# Fitting a nanobody to a Ditylenchus destructor BTB/POZ protein

A tryptophan sits in a loop near the end of the target chain, offering a broad aromatic face beside helices that mix charged and nonpolar side chains. The target is a BTB/POZ domain-containing protein from Ditylenchus destructor, possibly just one domain of it, and the binder is a nanobody. All structures and outcomes here are model predictions, untested by experiment.

Target sequence: MSVNNPTPNSEWIRLNVGGKVFQTRKDTLSRYPDTFLDRLVNGGLPSDKDESGAYLIDADPEHFRTILNYLRRGSVTLDASKVILGDLLREADFFNIEPLVDEILPRTASGMWQLANGWRGR

Starting nanobody: QVQLQESGGGLVQAGGSLRLSCTVSGRLSWNFTLGWFRQAAGKGREFVAAMSWIGGRTYHTDSVKGRFTISKDSAKNTMYLQMNSLKPEDTAVYYCAHTEFFVYAYLEEAYDNWGQGTQVTVSS

Modelled complex:
């Protein structure tokens, strides 16, 4: 493995998600191609900004910190006793974060059914 | 309110091919899923295939896997179902439908808008 990490020269981005403001690096938002957030910050979607310059995102801020932490670390620890997995699944699907959807689905009853019946696959 | 219009149905001999089209319009979120269902005479409506608009995730039911291919033309807001190696058992009215979430696209009840349907008849 290379001992060199990518340089942290990505700009900081502010996101206004349903009225709650989050801040992270552009590189974090672009970790996975073709997600909503990747397209938003790379000019692939129409975008509005609030008066402070944050991207306005018409979405539920519930669970958004978990979404963002997944983008930050490429992994997530899911505890069904503390997280409503169905709600998180819908948010991951909405943002088109395919690897996160794949991680959540086996932990849900509907996802277990889908895997048993061959639903998931390209 | 999403509106859907199917086309491309018709009569074809077994082993033949048809391509169905579904044009979507109205108020669309940045991402959504379009699905194909079919209903043979006297039977319930069954899932055939679905595709998320962004990211290109697809799924096909087992009976059509390898024979049917789902695709899109984003500039025309049109999804296609390419149906090859058609069998008499594929005879049905084919419906295009819209839902917000790909993860639920196999469930008929997850769909909020439906097209009028297009008849596909496969003769032997």
């Amino acid at each position: 493995m290379s001992v060199n990490n990518p340089t942290p020269n990505s700009e900081w981005i502010r996101l206004n998600v349903g009225g709650k403001v989050f801040q992270t690096r552009k590189d974090t938002l672009s970790r996975y191609p073709d997600t909503f957030l990747d397209r938003l910050v790379n000019g692939g979607l129409p975008s509005d900004k609030d008066e402070s310059g944050a991207y306005l995102i018409d979405a539920d801020p519930e669970h958004f910190r978990t979404i963002l932490n997944y983008l930050r670390r490429g992994s997530v620890t899911l505890d069904a006793s503390k997280v409503i997995l169905g709600d998180l699944l819908r948010e991951a699907d909405f943002f088109n974060i395919e690897p996160l959807v794949d991680e959540i689905l086996p932990r849900t009853a509907s996802g277990m059914w889908q895997l048993a019946n061959g639903w998931r696959g390209r | 309110q999403v509106q859907l219009q199917e086309s491309g149905g018709g009569l074809v001999q077994a082993g033949g091919s048809l391509r169905l089209s579904c044009t979507v319009s109205g108020r669309l979120s940045w991402n959504f899923t379009l699905g194909w269902f079919r209903q043979a005479a006297g039977k319930g409506r069954e899932f055939v295939a679905a595709m998320s608009w962004i990211g290109g995730r697809t799924y096909h039911t087992d009976s059509v896997k390898g024979r049917f291919t789902i695709s899109k033309d984003s500039a025309k807001n049109t999804m296609y179902l390419q149906m090859n190696s058609l069998k008499p058992e594929d005879t049905a009215v084919y419906y295009c439908a819209h839902t917000e979430f790909f993860v639920y696209a196999y469930l008929e009840e997850a769909y909020d808008n439906w097209g009028q349907g297009t008849q596909v008849t496969v003769s032997s």

Residues are numbered sequentially along each chain, not by an antibody scheme. Every mutation is in the binder, and each mutant is built from and compared with the reference, the best design so far.

## 1. T58D

What does T58D, which adds a negative charge to CDR2, do?

Result: The mutant is level with the reference by the score and is not kept. The binder's Thr58 only grazes target Arg122, and aspartate likewise just brushes Gly121 and Arg122 without forming a salt bridge.

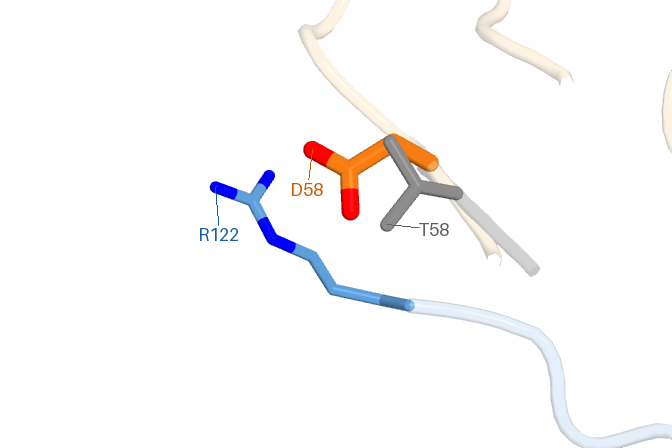
T58D beside Arg122, with the old side chain in gray, the new one in orange and the target's residues in blue. These views use one predicted model apiece and draw its polar contacts as dashes; the text counts only contacts that most of the models share.

## 2. F101Y

How does F101Y, a hydroxyl added to a CDR3 ring, fare?

Result: The score is about the same, so the reference stays. Both rings rest on target Arg90 and Asp93. The binder's Val103 gains a backbone hydrogen bond to Asp93, to no evident benefit.

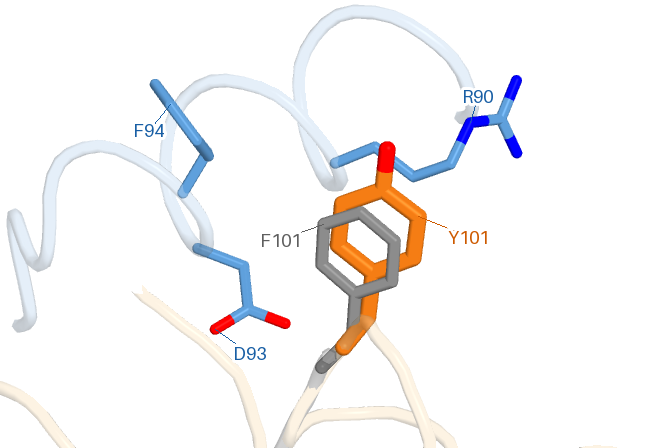
F101Y with target Arg90, Asp93 and Phe94.

## 3. W30N, I54L, Y59W and Y106W

What happens when W30N, I54L, Y59W and Y106W alter all three CDRs?

Result: This mutant is far inferior by the score and is dropped. In the reference, the binder's Trp30 lies against a largely nonpolar target patch including Phe36, Leu45 and Phe94, Ile54 meets target Arg39, and both tyrosines touch target Trp119. The mutant has no reliable placement, and no single mutation can be blamed.

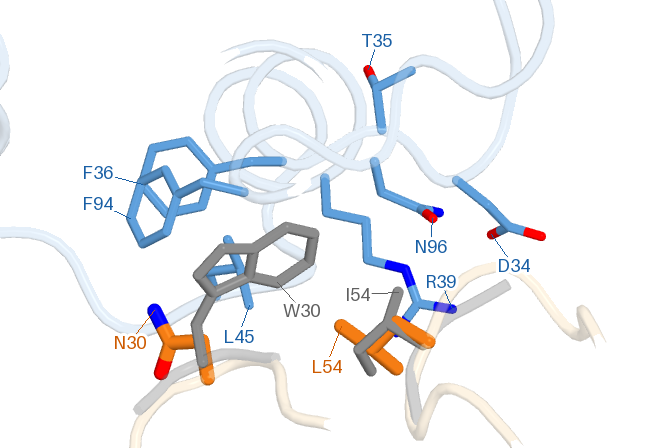
W30N and I54L laid onto the earlier pose, near target Phe36, Arg39, Leu45 and Phe94.

## 4. R57H and Y106W

How do R57H in CDR2 and Y106W in CDR3 compare with the reference?

Result: By the score they are inferior, and neither is kept. The binder's Arg57 forms a salt bridge with target Asp93 and a hydrogen bond with Asn96, while Tyr106 leans on target Trp113, Gln114 and Trp119. Shorter, mostly neutral histidine may be a poor substitute, but the mutant's pose is too uncertain to tell.

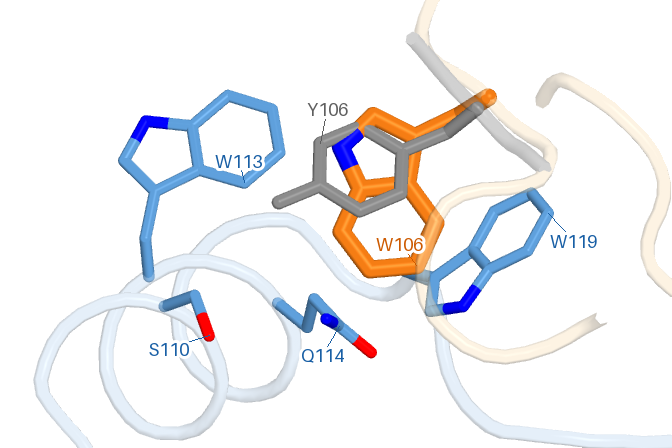
Y106W laid onto the earlier pose, near target Trp113, Gln114 and Trp119.

## 5. R57T

What about R57T on its own?

Result: It is inferior by the score and is discarded. Threonine loses the links to target Asp93 and Asn96 and scarcely reaches Glu98, and the binder's Ile54 leaves target Arg39. Two new CDR3 backbone hydrogen bonds do not compensate. This acidic surface seems to suit a long, positive side chain.

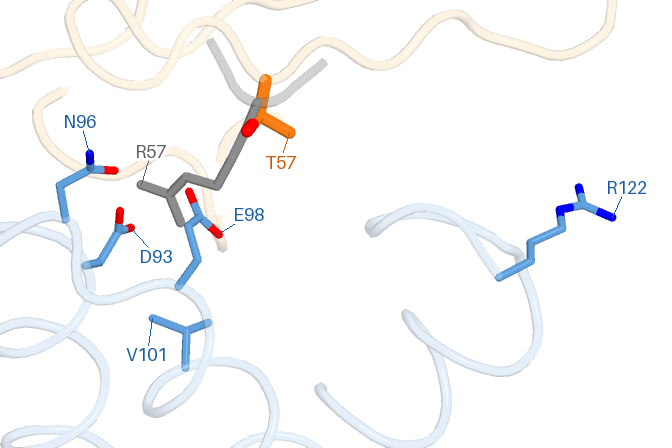
R57T with target Asp93, Asn96 and Glu98.

## 6. I54T and V103I

What comes of pairing I54T in CDR2 with V103I in CDR3?

Result: The score hardly moves, and the reference stands. The binder's Thr54 only skims target Arg39, whereas Ile103 keeps valine's contacts and adds target Arg90. A small loss and gain may cancel, or neither may matter.

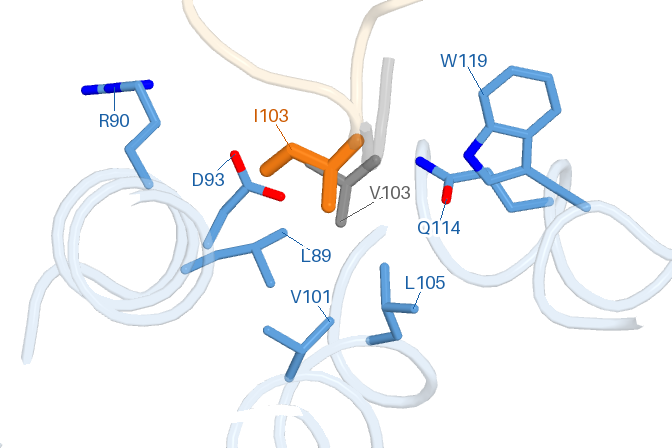
V103I among target Leu89, Arg90, Asp93 and Gln114.

## 7. G56Y and R57H

How do the CDR2 neighbors G56Y and R57H fare together?

Result: The pair is inferior by the score and is set aside. Binder position 56 makes no lasting contact as glycine or tyrosine. His57 hydrogen-bonds to target Glu98 but gives up Asp93 and Asn96. That again suggests arginine matters, although losing glycine's flexibility could contribute.

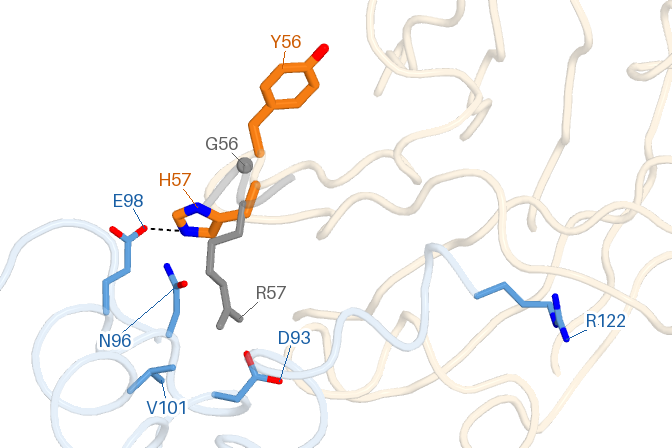
G56Y and R57H near target Asp93, Asn96 and Glu98.

## 8. N31Y

What does N31Y in CDR1 do?

Result: The score marks it as inferior, so asparagine stays. The binder's Asn31 lightly touches target Asp93, Phe94 and Asn96, and the mutant cannot be placed with confidence. A large ring may crowd this spot, but the contacts do not establish that.

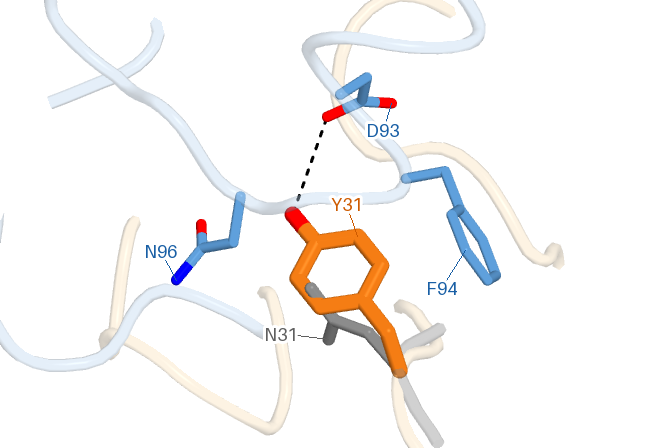
N31Y beside target Asp93, Phe94 and Asn96.

## 9. N31S, F102W, V103A and Y106K

Where do N31S, F102W, V103A and Y106K lead?

Result: They give a mutant that is inferior by the score and is not kept. In the reference, the binder's Phe102 and Tyr106 lie against target Trp119, and Val103 against target Leu89. Alanine and lysine could thin this nonpolar contact, but with no dependable pose the cause stays open.

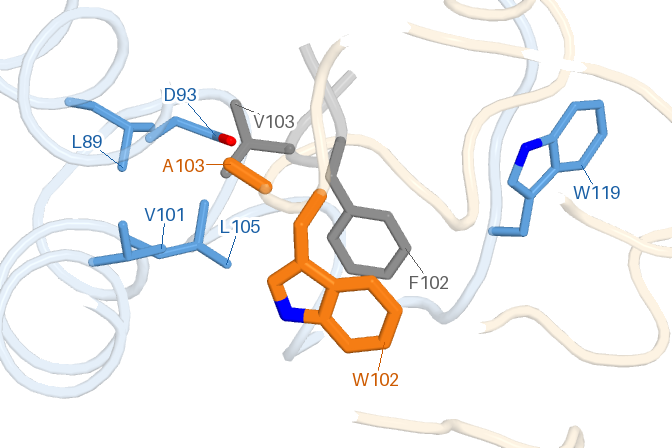
F102W and V103A near target Leu89, Asp93 and Trp119.

## 10. S52R and Y59L

What is the effect of S52R and Y59L, both in CDR2?

Result: The mutant is far superior by the score and becomes the reference. The binder's Ser52 has no steady contact, but arginine reaches target Asp93 with both a salt bridge and a hydrogen bond to its backbone. Binder Arg57 leaves Asp93 and pairs with target Asp102. Leu59 gives up tyrosine's hydrogen bond to target Gly118 and rests on Trp113 and Trp119.

Two arginines now serve separate acidic residues. That plausibly explains the gain, though neither mutation is tested alone.

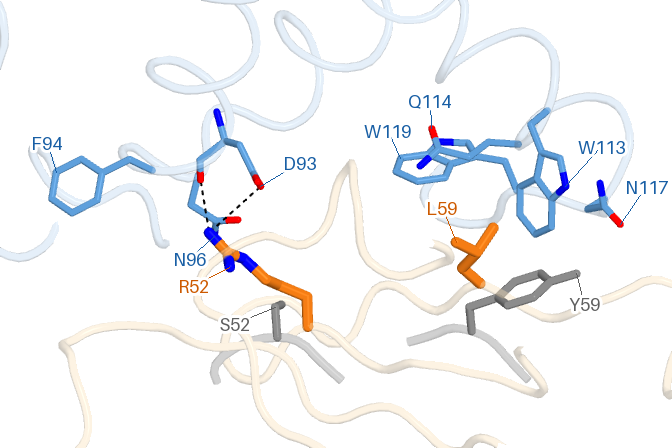
S52R and Y59L with target Asp93, Trp113 and Trp119.

## 11. F101Y

How does F101Y behave in this new setting?

Result: Again the score shows no real difference, and the mutation is not kept. Either ring lies on target Arg90, and the hydroxyl gains no partner.

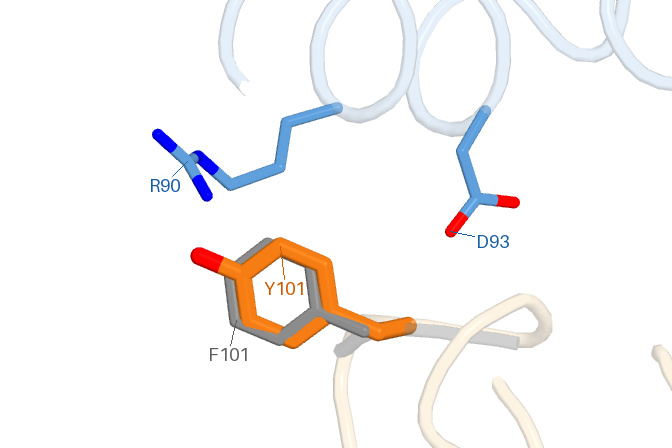
F101Y next to target Arg90 and Asp93.

## 12. R57M, F102V, V103N and Y104E

What follows from R57M, F102V, V103N and Y104E?

Result: By the score this mutant is far inferior, and it is dropped. It removes the binder's charge facing target Asp102, the rings against target Trp119 and Arg90, and a nonpolar side chain on target Leu89. No trustworthy pose emerges, so these losses cannot be weighed separately.

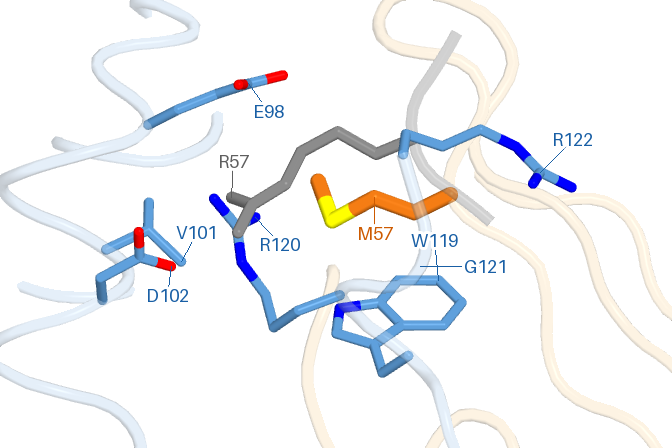
R57M near target Glu98, Asp102 and Trp119.

## 13. W30Q

What happens when W30Q replaces a large CDR1 ring with an amide?

Result: The mutant is superior by the score and takes over as the reference. The binder's Trp30 covers the patch around target Phe36, Leu45 and Phe94. Glutamine still touches both phenylalanines and hydrogen-bonds to the backbone of target Leu56 and Asp58.

The pose shifts, bringing binder Asn31 onto those phenylalanines and into a hydrogen bond with the Phe94 backbone, while binder Arg57 loses target Asp102. The slimmer, polar side chain appears to let CDR1 seat better.

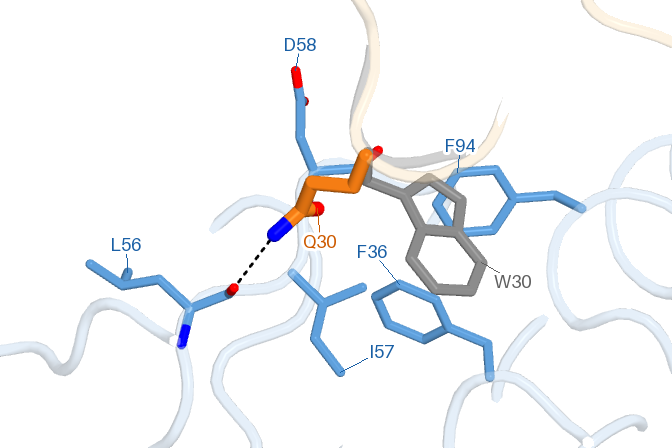
W30Q with the old binder laid onto the new pose, near target Phe36, Leu56, Asp58 and Phe94.

## 14. I54V, L59W, F101W and Y106N

How does the combination of I54V, L59W, F101W and Y106N fare?

Result: It is superior by the score, and all four mutations carry forward. The binder's Val54 keeps isoleucine's contacts with target Phe36, Arg39 and Leu45. Trp59 lies on target Gly118 and Trp119, where leucine, after the shift, touches Arg122. Trp101 extends beyond target Arg90 to Leu89 and Asp93. Asn106 gives up tyrosine's packing, keeps the hydrogen bond to target Gln114 and adds one to the Asn117 backbone.

Broader rings and an extra polar link may all help, but the credit belongs to the set.

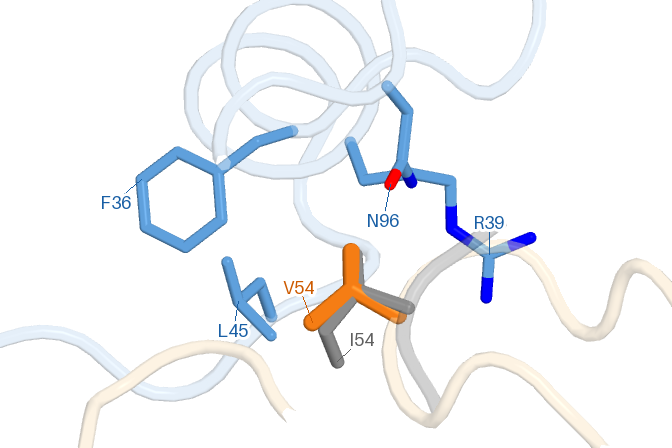
I54V among target Phe36, Arg39, Leu45 and Asn96.

## 15. V54I, R57Y, W101Q and Y104H

What do V54I, R57Y, W101Q and Y104H do together?

Result: The mutant is inferior by the score, leaving the reference in place. The binder's Ile54 matches valine's contacts, but Tyr57 loses the salt bridge arginine now makes with target Glu98. Gln101 barely reaches target Asp93, and His104 keeps target Gln114 while losing Leu89. Lost charge pairing and reduced helix coverage are both plausible causes.

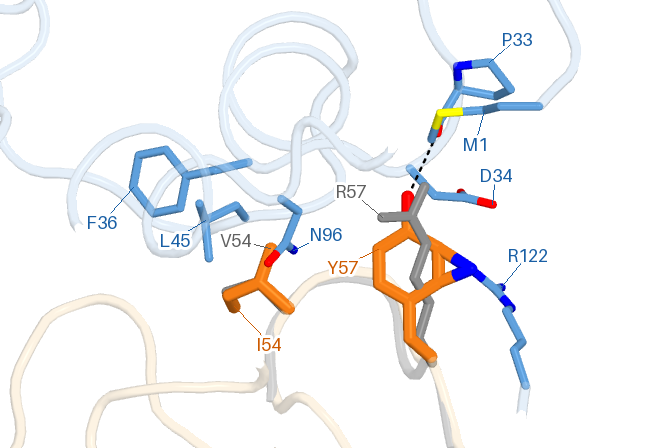
V54I and R57Y near target Asp34, Phe36, Leu45 and Asn96.

## 16. G55F and F102P

How do G55F in CDR2 and F102P in CDR3 compare?

Result: They are far inferior by the score and are discarded. The binder's Phe55 gains broad contact around target Phe36 and Arg39, which glycine lacks, but Val54 loses Phe36. Proline has no backbone NH, and binder position 102 loses its hydrogen bond to target Asp93 along with its contact with Trp119. The binder's Arg52 also loses its salt bridge. The added packing apparently cannot offset this disruption around Asp93.

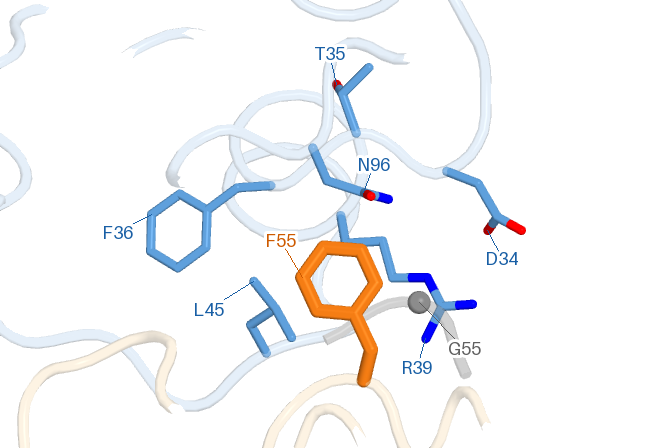
G55F with target Thr35, Phe36, Arg39 and Leu45.

## 17. Y104D and L107Y

What comes of Y104D and L107Y in CDR3?

Result: The score rates the mutant inferior, so it is not kept. The binder's Tyr104 lies on target Leu89 and Gln114 and hydrogen-bonds to Ser110, whereas aspartate touches only Trp113. Tyr107 loses leucine's contact with target Gln114. The pose shifts and binder Trp59 leaves target Trp119, suggesting that these CDR3 contacts help position the nanobody.

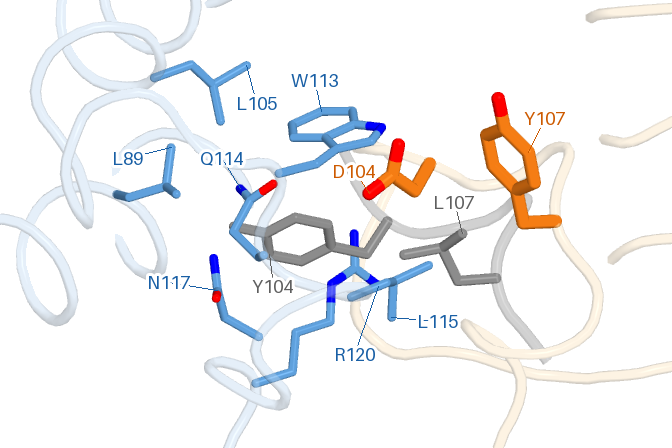
Y104D and L107Y near target Leu89, Trp113 and Gln114.

## 18. Q30W

What does Q30W, restoring the original CDR1 residue, do here?

Result: It is far inferior by the score, and glutamine stays. Tryptophan regains its wide patch but forfeits the hydrogen bonds to target Leu56 and Asp58. The pose shifts, and binder Asn31 loses target Phe36 and Phe94. Position 30 has been changed alone in both directions, and both comparisons favor glutamine despite its smaller footprint.

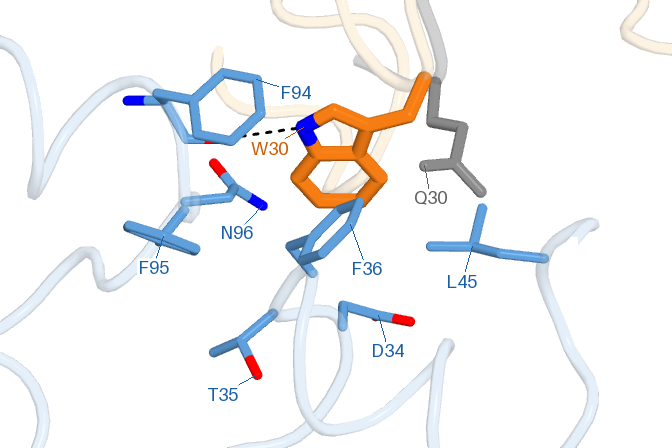
Q30W with the old binder laid onto the new pose, near target Phe36, Leu45 and Phe94.

## What the target wants

The best design is mutant 14, which differs from the start by W30Q, S52R, I54V, Y59W, F101W and Y106N. It is far superior to the start by the score, with a confidently predicted interface.

Final nanobody: QVQLQESGGGLVQAGGSLRLSCTVSGRLSQNFTLGWFRQAAGKGREFVAAMRWVGGRTWHTDSVKGRFTISKDSAKNTMYLQMNSLKPEDTAVYYCAHTEWFVYANLEEAYDNWGQGTQVTVSS

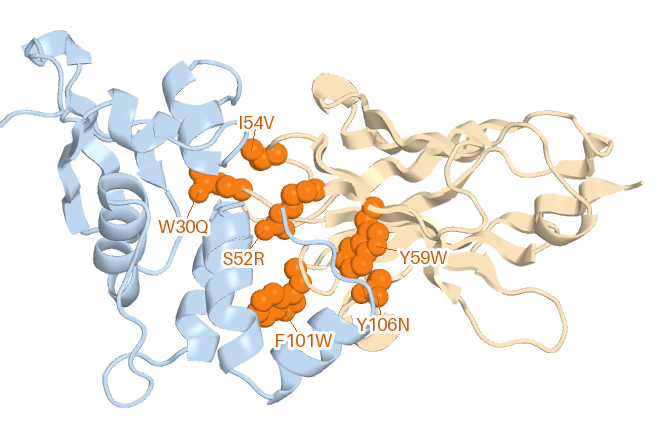
The final complex, with the target in pale blue, the binder in pale orange and side chains that differ from the start as orange spheres.

The predictions favor a binder organized around target Asp93, with Arg52 supplying a salt bridge and the backbone of binder positions 102 and 103 supplying hydrogen bonds. They also favor arginine at binder position 57, facing target Glu98. In CDR1 they favor slim amides: Gln30 reaching the backbone of target Leu56 and Asp58, and Asn31 against target Phe36 and Phe94.

Nonpolar side chains carry much of the rest, although the evidence comes mostly from grouped mutations. The binder's Trp59 and Phe102 cover target Trp119, Trp101 and Tyr104 cover target Leu89, and compact Val54 and Val103 fit against the helices. Binder Asn106 adds polar links to target Gln114 and Asn117.

The predictions argue against tryptophan at binder position 30, tyrosine at 31 and a neutral residue at 57. Less directly, they disfavor proline at 102, bulk at 55 and an acid at 104. They favor added contact only when it leaves the surrounding hydrogen bonds and charge pairs well placed.